Shaping a minibinder against triosephosphate isomerase

This site on triosephosphate isomerase from Betaproteobacteria posed a problem of mixed chemistry. Its helices presented alanines and leucines, which offer nonpolar surface, alongside glutamines and a loop aspartate, which need polar partners if they are shielded from water. A binder had to accommodate both.

Target sequence: MRPKLVVGNWKMNGSRAGNATLVAGLLAGLDGANASCAVCVPAPYLPQCEQLLAGTPVAWGAQDVSQHASGAYTGEVSAAMLADFSCRYVIVGHSERRAYHGESSELVAHKAKAALEAGLTPIVCVGETLDQREAGQTASVVGSQLAAVLELLDDAQVEKIVVAYEPVWAIGTGRNATPEMAQEVHAQLRMQLKERSVQAGASVAILYGGSMKPDNAKELMAQPDIDGGLVGGAALKAADFLAILHAA

Starting binder, 94 residues: GKSFFEILYEEFRKSIEDEDLAKEFVEFVKEFLKENPGKVNFKELLTKFAKSSQEKRKKHEDPNFLAILMKVLYIAFKELFENGISIKEVLEDR

Folding the sequences together gives this model.
Amino acid sequence: MRPKLVVGNWKMNGSRAGNATLVAGLLAGLDGANASCAVCVPAPYLPQCEQLLAGTPVAWGAQDVSQHASGAYTGEVSAAMLADFSCRYVIVGHSERRAYHGESSELVAHKAKAALEAGLTPIVCVGETLDQREAGQTASVVGSQLAAVLELLDDAQVEKIVVAYEPVWAIGTGRNATPEMAQEVHAQLRMQLKERSVQAGASVAILYGGSMKPDNAKELMAQPDIDGGLVGGAALKAADFLAILHAA
Amino acid sequence: GKSFFEILYEEFRKSIEDEDLAKEFVEFVKEFLKENPGKVNFKELLTKFAKSSQEKRKKHEDPNFLAILMKVLYIAFKELFENGISIKEVLEDR
Repeated sequence: MRPKLVVGNWKMNGSRAGNATLVAGLLAGLDGANASCAVCVPAPYLPQCEQLLAGTPVAWGAQDVSQHASGAYTGEVSAAMLADFSCRYVIVGHSERRAYHGESSELVAHKAKAALEAGLTPIVCVGETLDQREAGQTASVVGSQLAAVLELLDDAQVEKIVVAYEPVWAIGTGRNATPEMAQEVHAQLRMQLKERSVQAGASVAILYGGSMKPDNAKELMAQPDIDGGLVGGAALKAADFLAILHAA
Repeated sequence: GKSFFEILYEEFRKSIEDEDLAKEFVEFVKEFLKENPGKVNFKELLTKFAKSSQEKRKKHEDPNFLAILMKVLYIAFKELFENGISIKEVLEDR
């Protein structure tokens, strides 16, 4: 049985004061939530997350990681550095990085492997653009993106990832896949995991990364293969994030 | 084992190196629980604590300090929530 997981992706948002207010609000309303939760924050705020969240049920993580262990990679942050701040999660292959920074599925696979070797849980993002969906290419696009990661990992590592499905056309727009559309892609990803490893098919969480909000979270998470959300805008308000957590 | 108030003190001290303030906070929480033996509103508790002196008011204007105190309350009350221990039982067991 897979527990529900809701991960807040703050993207490029935050300030020391605003982050503290948001986190305090989360802790004040967390009791009784049925889902596990985490926040993935800009790297400068990881020390703040450790200070404010250590010992609570709220985990934290990063929004990117280097495929390299160390060295002449100015501006990159290694998985070991993330582990120094007790990160649980790291987002790899987010659609914005694929689109704006040209990250290939091969690079995403190496980032996922680096995260796993440091004891972090990579949240592997996959998703098709609107043009790809209209061309009937959703299955091949998301399948190849996940396959690149699975092919690099051994059996034990595959069981330790999280997958996020991001219909790129729905991210940040207020538009959503219908629950049925999202479930169809989530079911395909589940079967791909199962074909790789029966245990991975049973245990790996697959999160919906479109526009999950308080008013649609319950219906989305009621789908058999939607194990939670990778939440953007709603994660920036404690009341909205808590409403999603309590809807699980 | 440790009493609820010992846990509260220790969690405060892990984050804030101020022994006198830790003792004041623990005593404030104890009195707040006596006045509110039912469900505890952490936001109300911290708001009232902040008003207890000008020095504490200045510290509570810092959102990071408030978030730390919220964490301390969350951790200390976790055992009560998980074990079904009532506020009355906490106050009686000192």

All structures and outcomes here were computed, with each effect judged from a predicted interface rather than measured. The starting binder met the target through its helix 4 and the preceding loop. Each round made one or more swaps in the parent, the best design up to that point, and was compared with it.

Round 1. M70L sharply reduced predicted binding, and the parent was kept. Met70, in binder helix 4, had rested against target Ala24 and Ala28, whereas the leucine variant could not be placed reliably. Both residues are hydrophobic, so shape probably mattered: methionine's long, flexible chain may lie across these alanines in a way that branched leucine cannot.

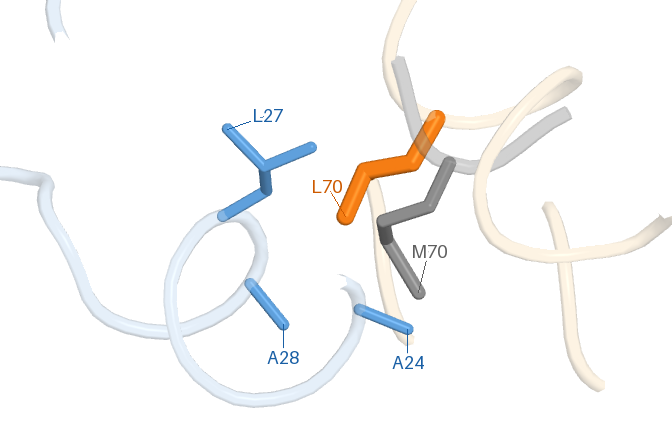
The M70L swap beside target Ala24, Leu27 and Ala28, with the old side chain gray, the new one orange and target residues blue. These views use one predicted model apiece and draw its polar contacts as dashes; the text follows the consensus of the predictions, so the two can differ.

Round 2. S15E/K43R/L80A left predicted binding essentially unchanged, and the swaps were not retained. None of the original residues had a steady target contact. Glu15 in helix 1 now grazed target Gln51, Arg43 in helix 3 brushed target Gly25, and Ala80 in helix 4 made no contact. Binder Met70 gained target Leu27, while binder Ile68 lost Gln51 and Lys71 lost Leu53. These small changes may have offset one another.

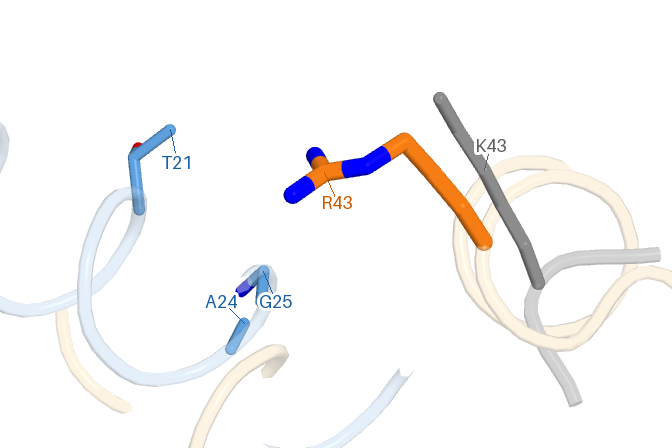
The K43R swap near target Thr21, Ala24 and Gly25.

Round 3. L46M/A50F gave a poorer predicted binder and was set aside. Neither helix 3 position engaged the target before or after. Binder Leu66 and Ala67 picked up target Ala24, but Ile68 again lost Gln51 and Lys71 lost Leu53. The swaps may have disturbed the binder's own packing, indirectly altering how helix 4 sat.

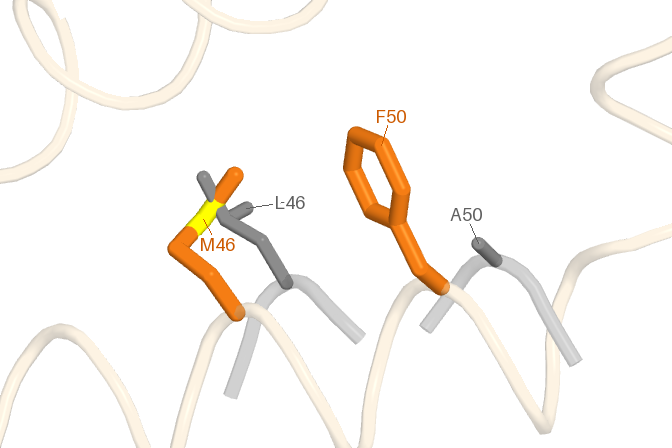
The L46M and A50F swaps, with no target residue near enough to draw.

Round 4. N64D/K71F was expected to hurt binding severely, so the parent stood. In helix 4, Asn64 had hydrogen-bonded to target Gln48 and Gln51. Lys71 had bonded to the Gln51 backbone while lying against target Leu52, Leu53 and Thr56. The variant had no dependable binding orientation. Aspartate trades a hydrogen-bond donor for a negative charge, and phenylalanine cannot donate to a backbone carbonyl, so either swap could have been responsible.

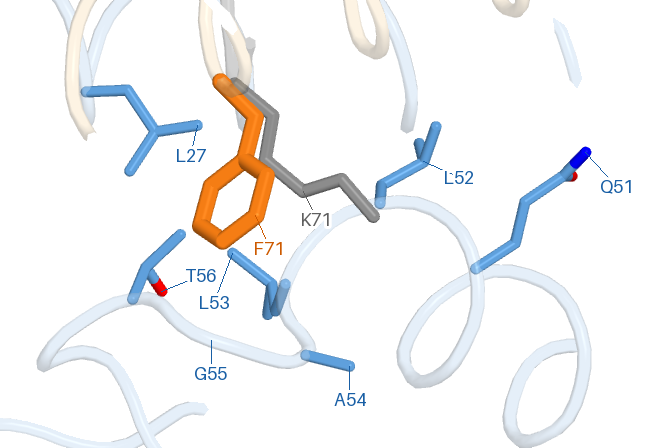
The K71F swap, with the designs superimposed, near target Leu27 and the stretch from Gln51 to Thr56.

Round 5. I75Q greatly reduced predicted binding and was discarded. Ile75 in helix 4 had covered Gly55 in a target loop, but with glutamine the complex became uncertain. Glycine leaves its backbone open to close packing, and a compact nonpolar side chain probably suited that surface better than a flexible amide needing polar partners.

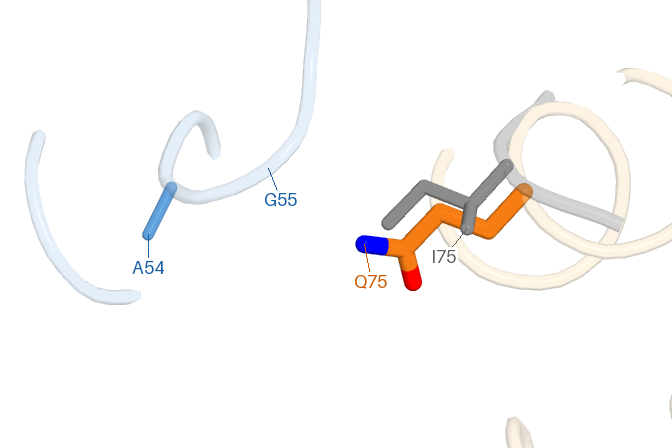
The I75Q swap beside target Ala54 and Gly55.

Round 6. A50L/A76Y/L80I was a poorer predicted binder than the parent, which remained in place. Position 50 in helix 3 and positions 76 and 80 in helix 4 had no steady target contacts in either design. The contacts therefore did not explain the decline.

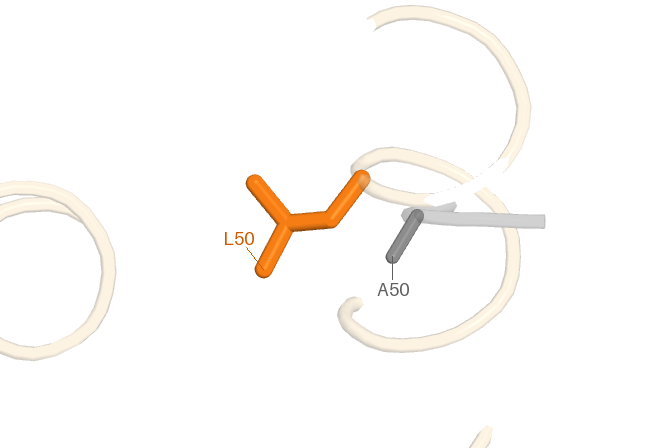
The A50L swap, with no target residue within drawing range.

Round 7. A67V/K71M lowered predicted binding steeply and was dropped. Ala67 in helix 4 had fitted against target Ala20 and Leu52, and Lys71 had supplied its backbone hydrogen bond. No reliable complex emerged for the variant. Valine may have crowded a close fit, while methionine kept much of lysine's reach without its amino group. The two effects could not be separated.

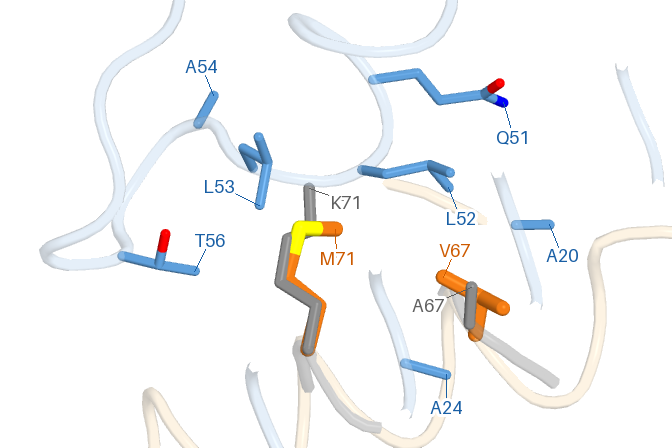
The A67V and K71M swaps, with the designs superimposed, near target Ala20, Ala24, Gln51, Leu52 and Thr56.

Round 8. K58G improved predicted binding, and the variant became the parent. Position 58, in the binder loop between helices 3 and 4, made no steady target contact as either residue. Glycine permits backbone angles that other residues disfavor and might have eased the turn, but the contacts offered no explanation.

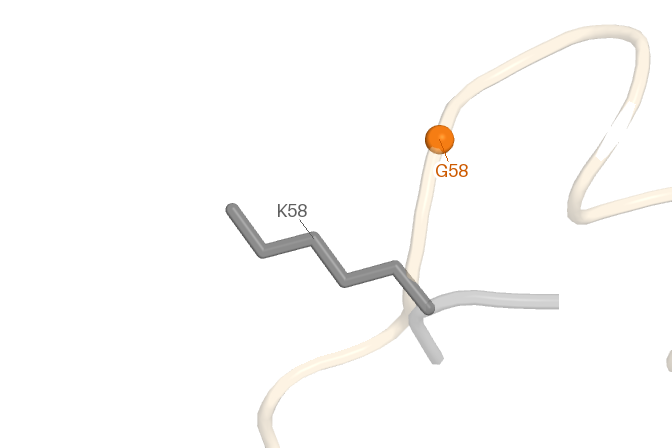
The K58G swap, with the designs superimposed and no target residue close enough to show.

Round 9. P63K/I68L/K71A produced a much poorer predicted binder, leaving the parent as it was. The binder's loop residue Pro63 had touched target Arg16 and Ala17. In helix 4, Ile68 had touched Gln51, and Lys71 had bonded to the backbones of Gln51 and Ala54. The variant's placement was unreliable. Alanine removed both the reach and the donor of Lys71, and lysine at 63 may have brought positive charge near Arg16, though no swap was tested alone.

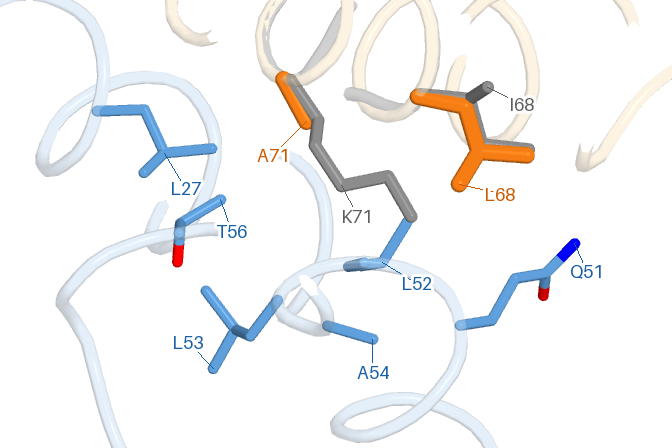
The K71A and I68L swaps, with the designs superimposed, near target Leu27, Gln51, Leu52, Leu53, Ala54 and Thr56.

Round 10. With P63D/A67Q/Y74F, predicted binding was greatly reduced, and none of the swaps was kept. Besides altering Pro63 and the closely fitted Ala67, this round changed Tyr74 in helix 4, which had lain against target Leu30, Thr56 and Pro57. The variant found no convincing position. Losing proline's rigidity, enlarging residue 67 or removing the tyrosine hydroxyl could each have contributed.

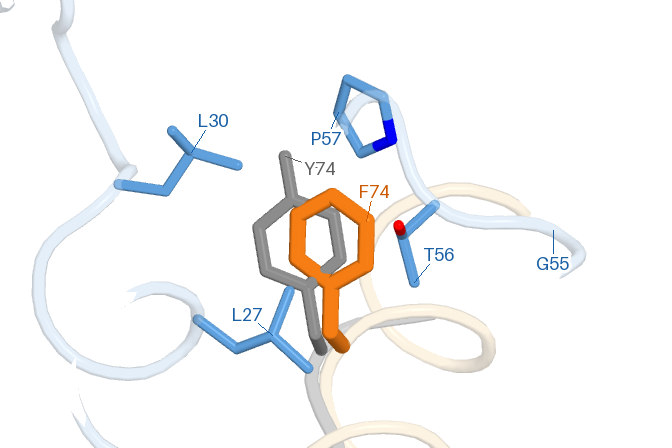
The Y74F swap, with the designs superimposed, near target Leu27, Leu30, Gly55, Thr56 and Pro57.

Round 11. K43R/R57F was expected to help binding, and both swaps were carried forward. Neither helix 3 position had held a steady contact, and Phe57 still had none. Arg43, however, now lay against target Gly29 and hydrogen-bonded to the Asp31 backbone, a role suited to its broad, donor-rich guanidinium group. Binder Phe42, Leu46 and Ile68 gained target Asp31, Ala28 and Leu52, respectively, although Tyr74 lost Leu30. Helix 3 had joined the interface. Because K43R had brought no net gain in round 2, its contribution may have depended on the accompanying residues.

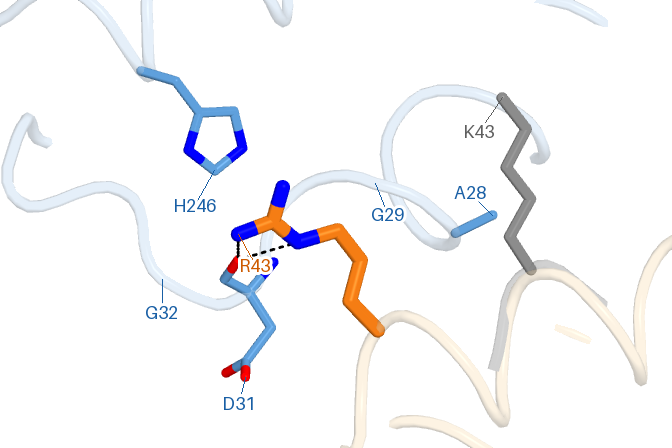
The K43R swap, with the designs superimposed, near target Ala28, Gly29, Asp31, Gly32 and His246.

Round 12. L46M/T47Q/L80A yielded a better predicted binder, which replaced the parent. In helix 3, Met46 kept leucine's contact with target Ala28, and Gln47 settled against the same alanine, which threonine had only skimmed. Ala80 stayed clear of the target. Glutamine's longer chain plausibly improved coverage, but no single swap could be credited. L46M had also appeared in round 3, with a different partner and before position 46 reached the target.

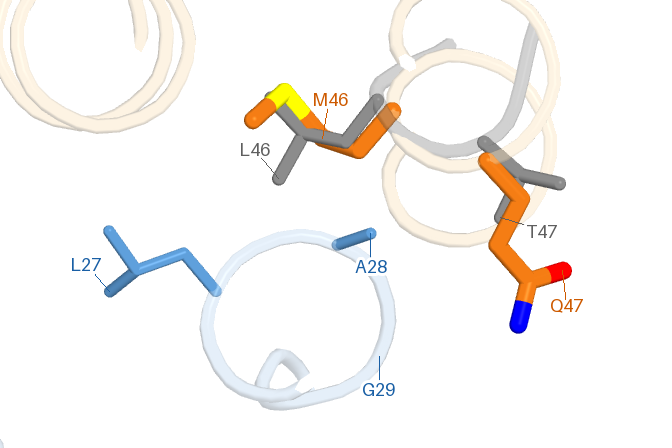
The L46M and T47Q swaps beside target Leu27, Ala28 and Gly29.

Round 13. A67N markedly reduced predicted binding and was not adopted. Alanine had nestled against target Ala20 and Leu52. Asparagine kept Leu52 and formed hydrogen bonds to Gln48 and Gln51, but lost Ala20, and the binder shifted. Binder Phe42 moved from target Asp31 to Ala28, while Arg43 gave up Gly29 and a hydrogen bond to His246 for contacts with Gly25 and Ala238. The new bonds apparently could not repay this displacement. Together with the valine and glutamine variants, the result suggested that position 67 had little room to spare.

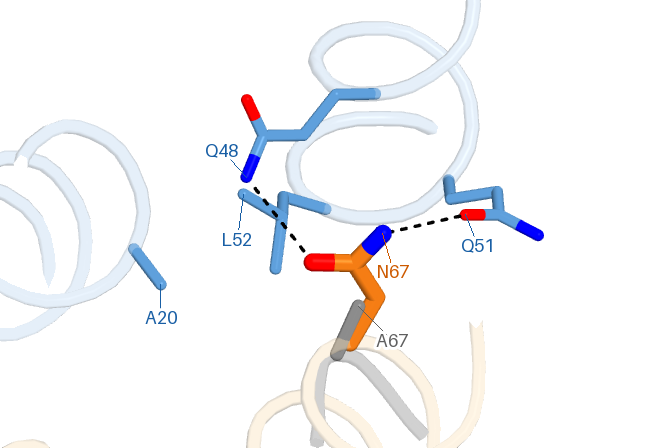
The A67N swap, with the designs superimposed, near target Ala20, Gln48, Gln51 and Leu52.

Round 14. M46L/K71M/K78M was a far poorer predicted binder, and the parent was retained. Leu46 still touched target Ala28. In helix 4, Met71 kept Leu52 but lost Thr56 and the bond to the Gln51 backbone, while Met78 gave up the salt bridge that lysine had made with target Asp31. Removing the two amino groups was the likeliest cause, although their shares were unresolved.

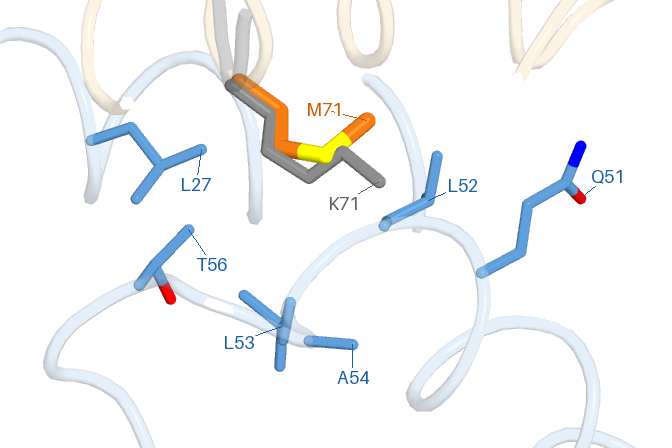
The K71M swap near target Leu27, Gln51, Leu52, Leu53, Ala54 and Thr56.

The best design came from round 12 and carried K43R/L46M/T47Q/R57F/K58G/L80A. Its predicted binding was far better than that of the starting binder, and its interface was modelled with confidence.

Final binder: GKSFFEILYEEFRKSIEDEDLAKEFVEFVKEFLKENPGKVNFRELMQKFAKSSQEKFGKHEDPNFLAILMKVLYIAFKEAFENGISIKEVLEDR

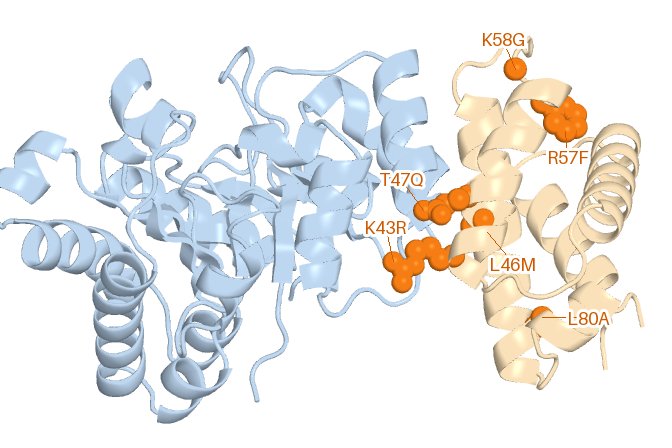
The final complex, with the target pale blue, the binder pale orange and side chains that differ from the start as orange spheres.

Against this target, the predictions favored a closely fitted helix 4. It needed small Ala67 against target Ala20 and Leu52, flexible Met70 over Ala24, Leu27 and Ala28, and nonpolar Ile75 against Gly55 and Thr56. Polar anchors ran alongside: binder Asn64 to target Gln48 and Gln51, Lys71 to the Gln51 backbone, and Lys78 to Asp31. Binder Pro63 and Tyr74 added packing at the edges. These last five positions were changed only in combination, so their individual importance was less certain.

The predictions also favored a second contact surface on helix 3, with binder Phe42 against target Asp31, Arg43 bonding to the Asp31 backbone and His246, and the long side chains of Met46 and Gln47 covering Ala28. They argued against enlarging residue 67, even to gain hydrogen bonds, and against leucine at 70 or glutamine at 75. Every variant that replaced Lys71 with a nonpolar residue was also predicted to bind much more poorly.